# Reading a minibinder's interface with a DUF3618 protein

Our target is a DUF3618 domain-containing protein, possibly just one domain of it. The site is mostly helical: a stretch rich in alanine and serine, with a leucine and a tyrosine to pack against, bordered by arginines and loops.

Here is the target sequence: MGNSDLRRLDREIQATTKKLEAVRRGESWPMNGRERRAMARALASGSYRAARGRSTGRAEEQIDSTGGGAEMRLNAELTALHGERQRLITEAARAKAQKKSSGWF

And here is our starting minibinder, 92 residues long: SSSDEALEQYLNFLKSQIESLEAKGLEDSEEYKKLKKAYEKVKNGEEAEEEDFDPIENAADDPAFWDFLRILVQENDPIILAFIAKAVAALQ

At the outset, binder Phe65, Phe68, Leu72 and Phe83 cover the target surface from Leu43 to Ala51, while an acidic binder loop pairs with the surrounding arginines. All structures, and the binding outcomes judged from them, are computed rather than measured. At each step, a script mutates the best design so far, which we call the parent sequence.

## Step 1: p.Phe83Arg

With p.Phe83Arg, predicted affinity is lower. In the parent sequence, this phenylalanine on helix 4 lies against target Leu43, Gly46, Ser47, Thr56, Ala59 and Glu60. With arginine, the binder cannot be placed reliably. A flexible, charged chain is probably a poor substitute for a flat ring on this patch.

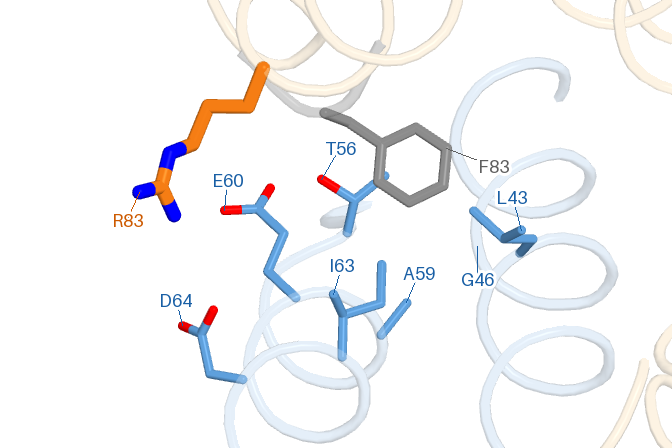
p.Phe83Arg overlaid on the parent pose near target Leu43 and Glu60, with the old side chain gray, the new one orange and target residues blue. Throughout, dashed lines are the polar contacts of just the one model drawn; some don't hold up in repeat predictions, and the text doesn't count them.

## Step 2: p.Leu72Arg

The mutation p.Leu72Arg is predicted to be harmful. Binder Leu72, on helix 3, rests on target Ala50 and Ala51, whose methyl groups offer nothing to balance a charge. That mismatch is a plausible cause, although the arginine variant gives no trustworthy complex to inspect.

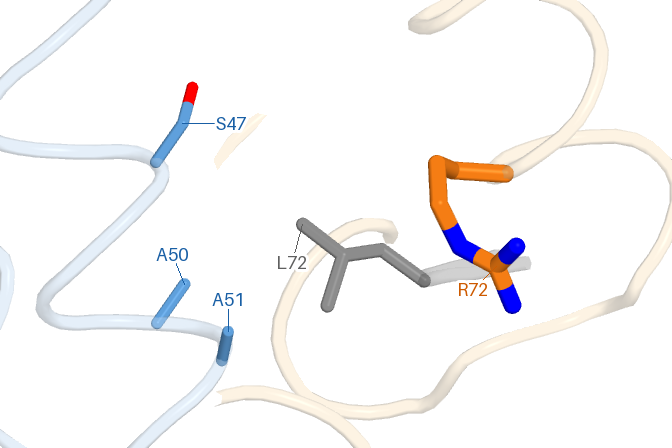
p.Leu72Arg overlaid on the parent pose, beside target Ala50 and Ala51.

## Step 3: p.Leu7Phe + p.Phe83Leu

Combining p.Leu7Phe + p.Phe83Leu reduces predicted binding. Binder Leu7, on helix 1, normally meets target Tyr48, Ala51 and Arg52, but the variant's placement is uncertain. Both mutations keep the side chain hydrophobic, so shape may be the issue: too much bulk at position 7, too little at 83, or both.

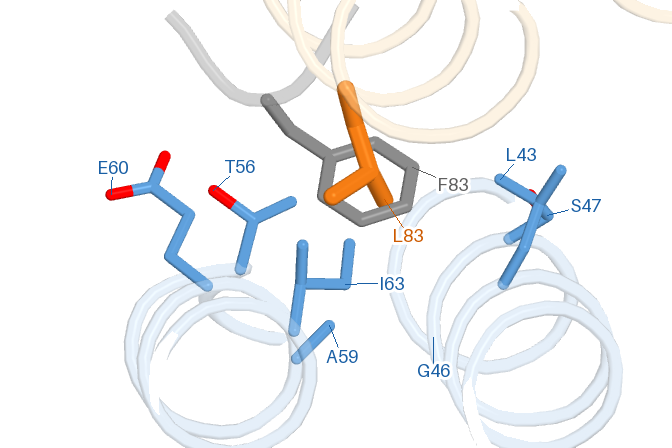
p.Phe83Leu with target Leu43, Gly46 and Glu60.

## Step 4: p.Phe65Trp + p.Lys86Leu

With p.Phe65Trp + p.Lys86Leu, the modelled interaction gets much weaker. In the parent sequence, Phe65 on helix 3 contacts target Leu43 and Ser47, and Lys86 on helix 4 forms a salt bridge with target Asp64. Leucine cannot make that bridge, and tryptophan needs extra room. No dependable pose emerges, and this pair alone cannot tell us which matters.

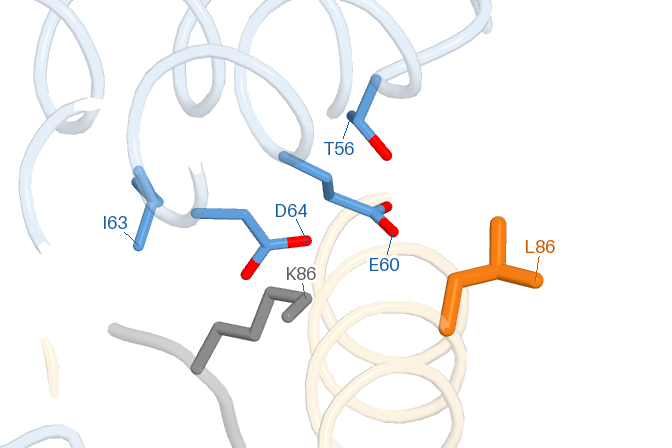
p.Lys86Leu overlaid on the parent pose, near target Glu60, Ile63 and Asp64.

## Step 5: p.Ala90Lys

The mutation p.Ala90Lys is predicted to be harmless, with no clear benefit. Near the end of helix 4, lysine keeps alanine's backbone hydrogen bond to target Ser28 and its contact with Met39. It also reaches target Ile63 and hydrogen bonds to the Gly26 backbone. Losses elsewhere, including links to target Arg52, may offset these additions. We keep the parent sequence.

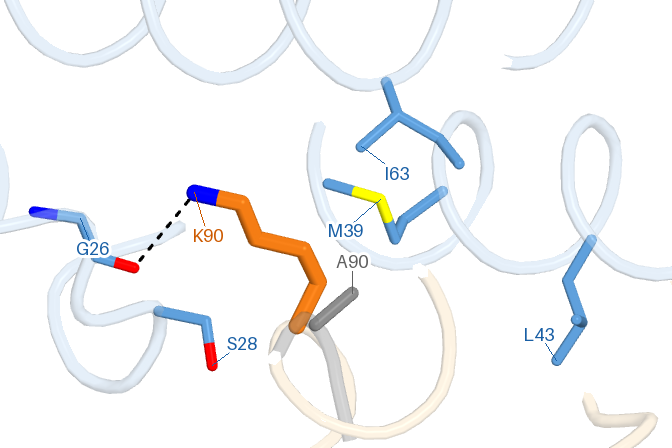
p.Ala90Lys among target Gly26, Ser28, Met39 and Ile63.

## Step 6: p.Phe65Trp

On its own, p.Phe65Trp makes the design far less likely to bind, by the model. Where phenylalanine sits against target Leu43 and Ser47, the larger indole may not fit, and we get no convincing complex. This mutation is enough to account for a loss like that in step 4, leaving the effect of p.Lys86Leu unknown.

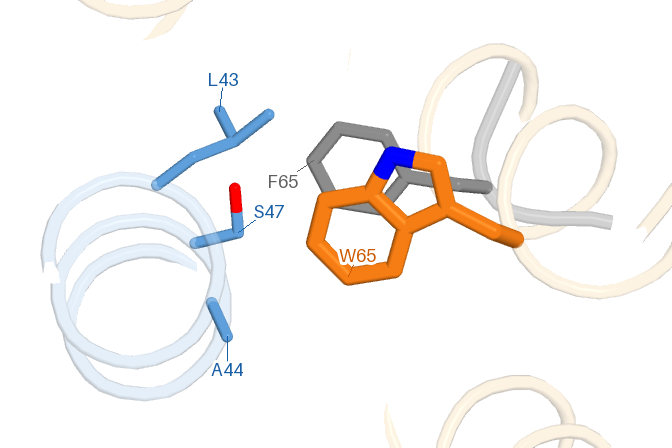
p.Phe65Trp beside target Leu43, Ala44 and Ser47.

## Step 7: p.Glu47Pro + p.Phe83Ala

For p.Glu47Pro + p.Phe83Ala, predicted affinity is much lower. The binder's loop residue Glu47 makes salt bridges with target Arg49, Arg52 and Arg54. Proline removes that charge and constrains the backbone, while alanine strips the ring from binder position 83. Either could explain why the binding arrangement is now unresolved.

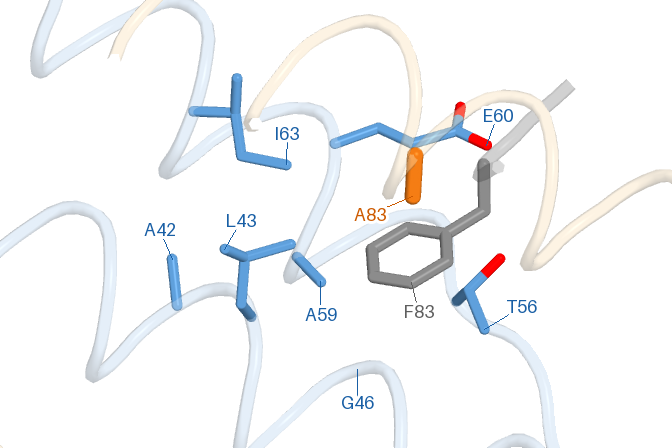
p.Phe83Ala with target Leu43, Gly46 and Ala59.

## Step 8: p.Ala59Leu + p.Ala90Met

With p.Ala59Leu + p.Ala90Met, the modelled interaction gets much stronger. Binder Ala59, in a loop, has no consistent contact, whereas leucine reaches target Ala40 and Leu43, a natural nonpolar match. Binder Met90 keeps the links to target Ser28 and Met39 and adds packing against Gly26 and Ile63.

A few contacts disappear, including that between binder Phe65 and target Leu43. Burying more hydrophobic surface may outweigh them, but we cannot divide the credit from this pair. Both mutations enter the parent sequence.

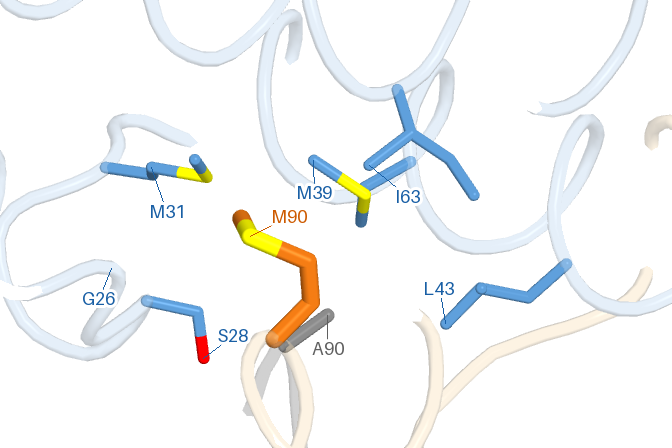
p.Ala90Met among target Gly26, Ser28, Met39 and Ile63.

## Step 9: p.Ala6Val

Adding p.Ala6Val improves predicted binding. On helix 1, alanine only grazes target Ala51, and valine settles against it, apparently filling a small gap. Elsewhere, binder Ala48 gains a backbone hydrogen bond to target Tyr48, while the same loop gives up backbone bonds to target Arg52. We carry valine forward.

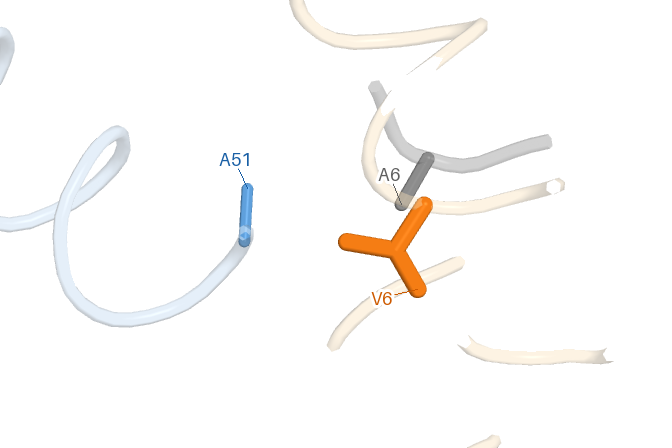
p.Ala6Val next to target Ala51.

## Step 10: p.Ile56Val + p.Leu59Met

The pair p.Ile56Val + p.Leu59Met is predicted to be very harmful. In the binder loop, Ile56 leans on target Ala44; the shorter valine loses that contact and only brushes target Ala40. Binder Met59 still reaches target Ala40 and Leu43, though binder Phe83 loses touch with target Ile63. Lost packing or methionine's flexibility could be responsible, and we cannot separate them.

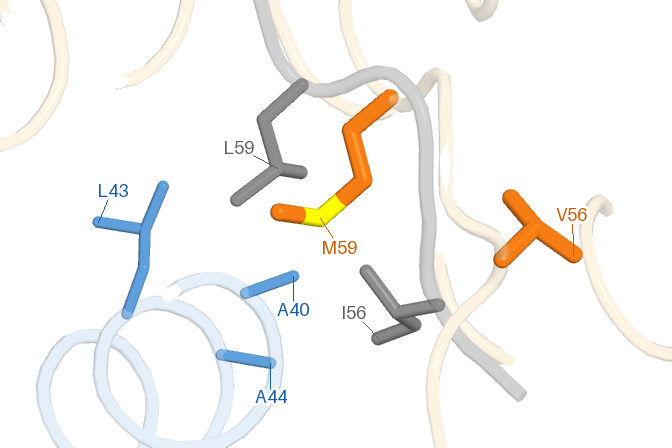
p.Ile56Val + p.Leu59Met with target Ala40, Leu43 and Ala44.

## Step 11: p.Met90Ala

With p.Met90Ala, predicted affinity is much higher. Alanine preserves the hydrogen bonds to target Gly26 and Ser28, which use the binder's backbone, and still contacts target Met39. Meanwhile, binder Gln92 gains backbone-to-backbone hydrogen bonds with target Ser28 and Trp29. The smaller side chain may let the binder's tail lie along this loop.

Alanine returns to the parent sequence. We can also infer that Leu59 probably drives the gain in step 8.

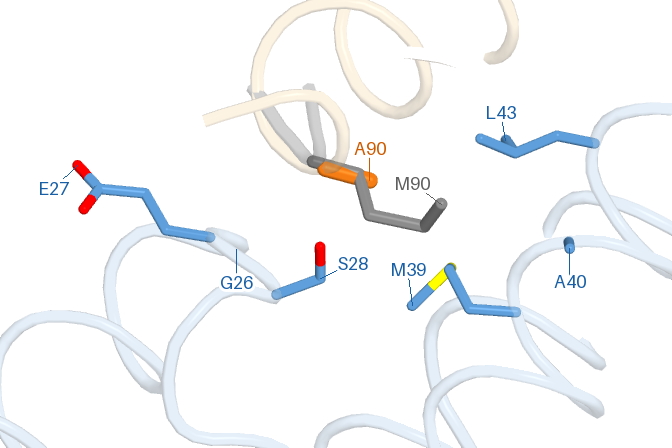
p.Met90Ala beside target Gly26, Ser28 and Met39.

## Step 12: p.Gln92Phe

The mutation p.Gln92Phe sharply reduces predicted binding. The binder's terminal glutamine rests against target Glu27 and pairs with the backbone of Ser28 and Trp29, whereas phenylalanine makes no lasting contact. Farther away, hydrogen bonds to target Tyr48 and Gln62 go as other contacts form. Phenylalanine has the same backbone groups, so the side chain seems to influence where the tail lies.

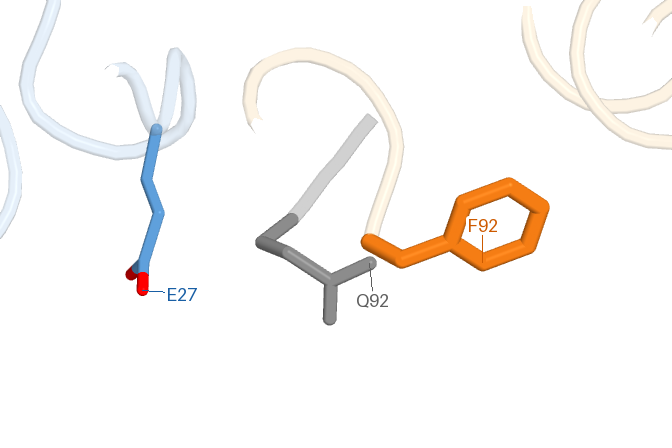
p.Gln92Phe with target Glu27.

## Step 13: p.Phe65Gln

Carrying p.Phe65Gln, the design is far less likely to bind, by the model. Binder Phe65 now only skims target Leu43 and Ser47, yet glutamine leaves no credible pose. Such light contacts do not explain the loss. Since tryptophan also fares badly, phenylalanine's particular shape may support the binder's own packing.

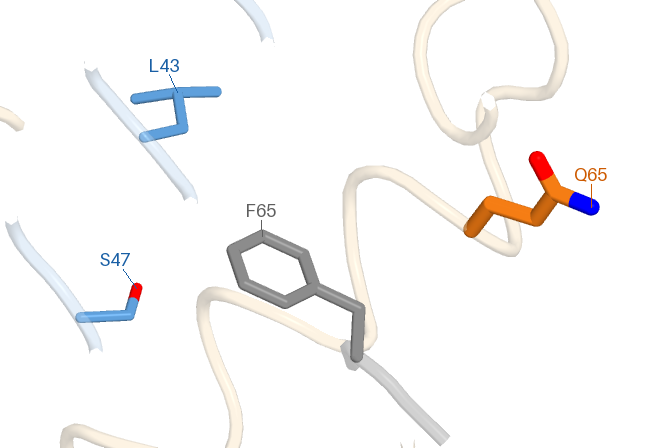
p.Phe65Gln overlaid on the parent pose, near target Leu43 and Ser47.

## Step 14: p.Phe83Ala

With p.Phe83Ala alone, the modelled interaction gets much weaker. The ring spans from target Leu43 and Gly46 across to Glu60 and Ile63; alanine scarcely reaches Leu43 and Ile63. The binder shifts, and new contacts from its Leu7 evidently do not compensate. Losing this ring could therefore explain step 7 without any contribution from proline.

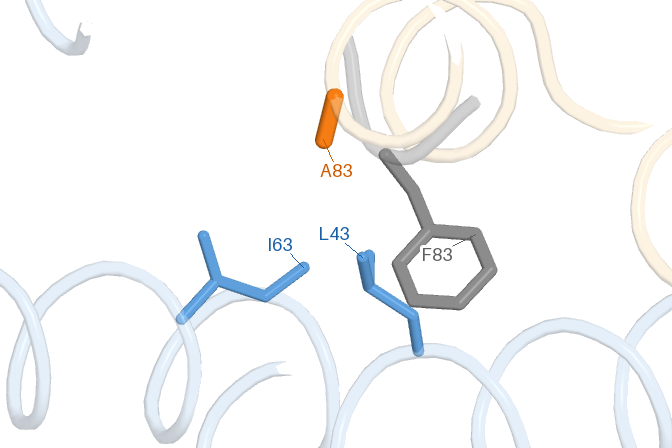
p.Phe83Ala with target Leu43 and Ile63, the parent binder overlaid on the variant's pose.

## Step 15: p.Phe83Asp

The mutation p.Phe83Asp is predicted to be severely harmful. The ring's broad packing gives way to a complex too uncertain to read. Chemically, aspartate would put a short, negative side chain beside target Leu43 and Glu60, probably adding charge repulsion to the loss of hydrophobic cover.

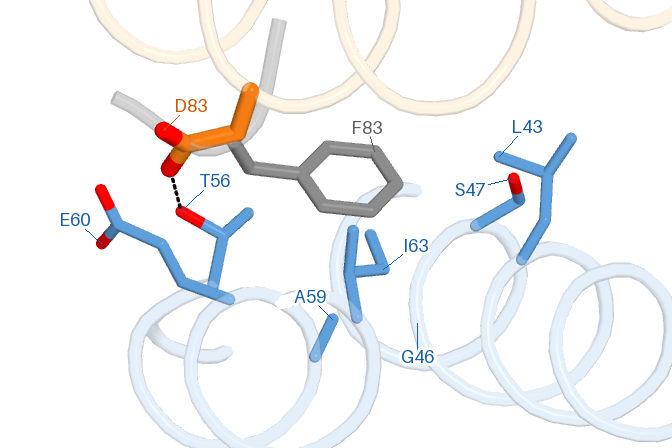
p.Phe83Asp among target Leu43, Glu60 and Ile63.

## Step 16: p.Ala90Leu

For p.Ala90Leu, predicted affinity is lower. Leucine extends the packing beyond target Met39 to Ser28, Leu43 and Ile63, but binder Gln92 loses its backbone bonds to target Ser28 and Trp29. As with methionine, bulk here seems to cost the tail its pairing. Lysine may be tolerated in step 5 because that parent sequence has no such pairing to lose.

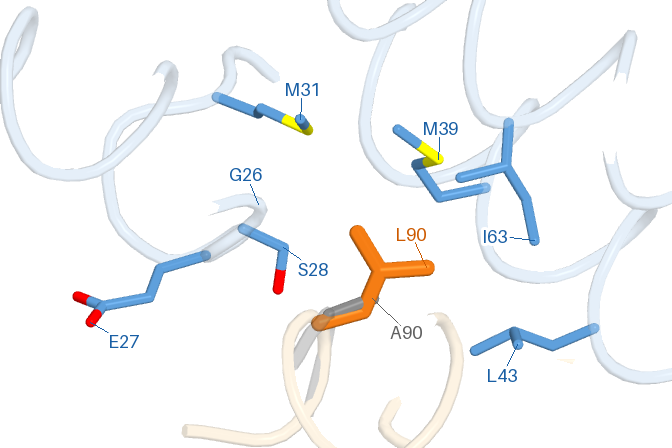
p.Ala90Leu with target Ser28, Met39, Leu43 and Ile63.

## Step 17: p.Phe83Ser

With p.Phe83Ser, predicted binding is greatly reduced. Of the ring's wide footprint, serine retains just a glancing contact with target Glu60. The binder moves, losing contacts that include the hydrogen bond from its Ala48 to target Tyr48. Like alanine, serine appears too small to hold this arrangement.

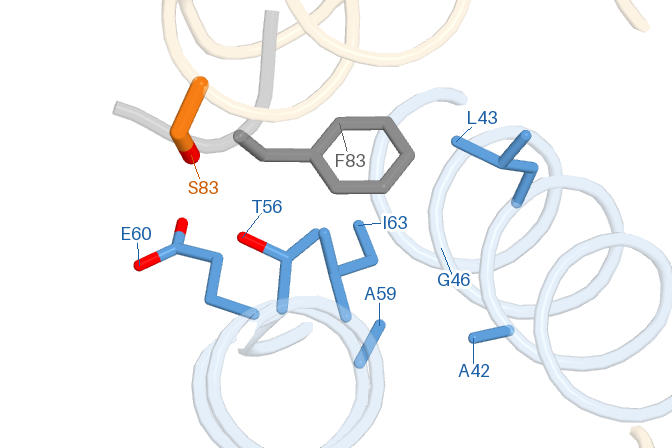
p.Phe83Ser near target Leu43, Ala59 and Glu60.

## Step 18: p.Ala89Asn

The mutation p.Ala89Asn leaves predicted binding essentially unchanged. On helix 4, asparagine keeps alanine's contact with target Gly26 and adds a hydrogen bond to the backbone of target Arg25. That bond may simply replace one with water, for little net gain. Alanine stays.

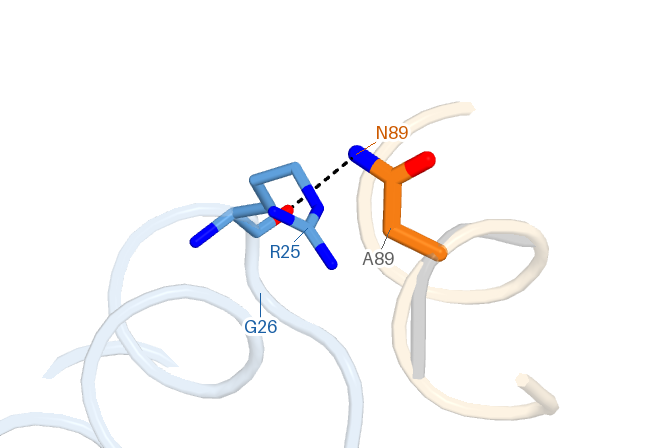
p.Ala89Asn beside target Arg25 and Gly26.

## Step 19: p.Phe65Ser + p.Leu72Met

With p.Phe65Ser + p.Leu72Met, predicted affinity is far lower. Helix 3 loses the ring near target Leu43 and Ser47, and its leucine against target Ala50 becomes a more flexible methionine. No reliable pose results. The other mutations at binder position 65 make serine the likelier cause, but it is not isolated here.

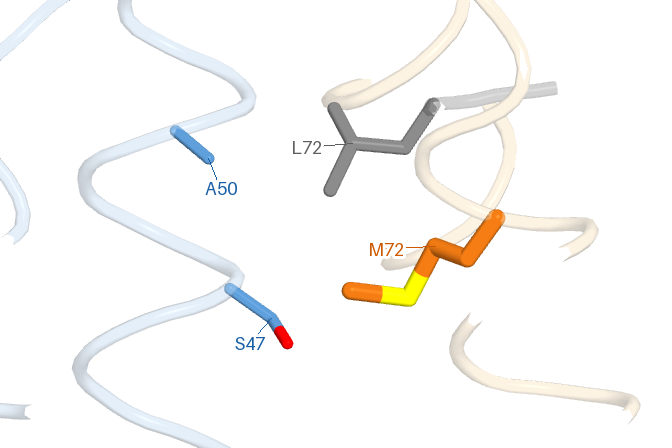
p.Leu72Met overlaid on the parent pose, near target Ser47 and Ala50.

## What this target wants from a binder

The best design in the series comes from step 11. It differs from the start by p.Ala6Val + p.Ala59Leu, and its predicted affinity is much higher.

Here is its sequence: SSSDEVLEQYLNFLKSQIESLEAKGLEDSEEYKKLKKAYEKVKNGEEAEEEDFDPIENLADDPAFWDFLRILVQENDPIILAFIAKAVAALQ

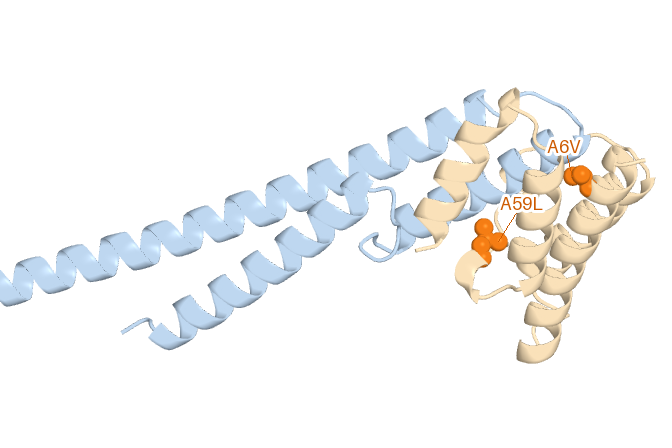
The whole complex, with the target pale blue, the binder pale orange and the side chains of p.Ala6Val + p.Ala59Leu as orange spheres.

The predictions favor closely fitted hydrophobic side chains over the target's helical face. Binder Phe83 is central, covering the patch around target Leu43 and Gly46, and phenylalanine is also preferred at binder position 65 despite its light contact. Around them, the favored binder sets Val6 against target Ala51, Ile56 against target Ala44, Leu59 against target Ala40 and Leu43, and Leu72 against target Ala50.

At the edges, binder Tyr10 and Phe53 meet target Tyr48, and binder Glu47, Glu50 and Asp54 pair with target arginines, although no step tests these individually. The predictions also favor a small Ala90 together with Gln92, so that the binder's tail can pair with the target backbone at Ser28 and Trp29.

They argue against shrinking or charging binder position 83, replacing Phe65, placing arginine at 72 or phenylalanine at 92, and adding hydrophobic bulk at 90, where extra contacts come with weaker predicted binding.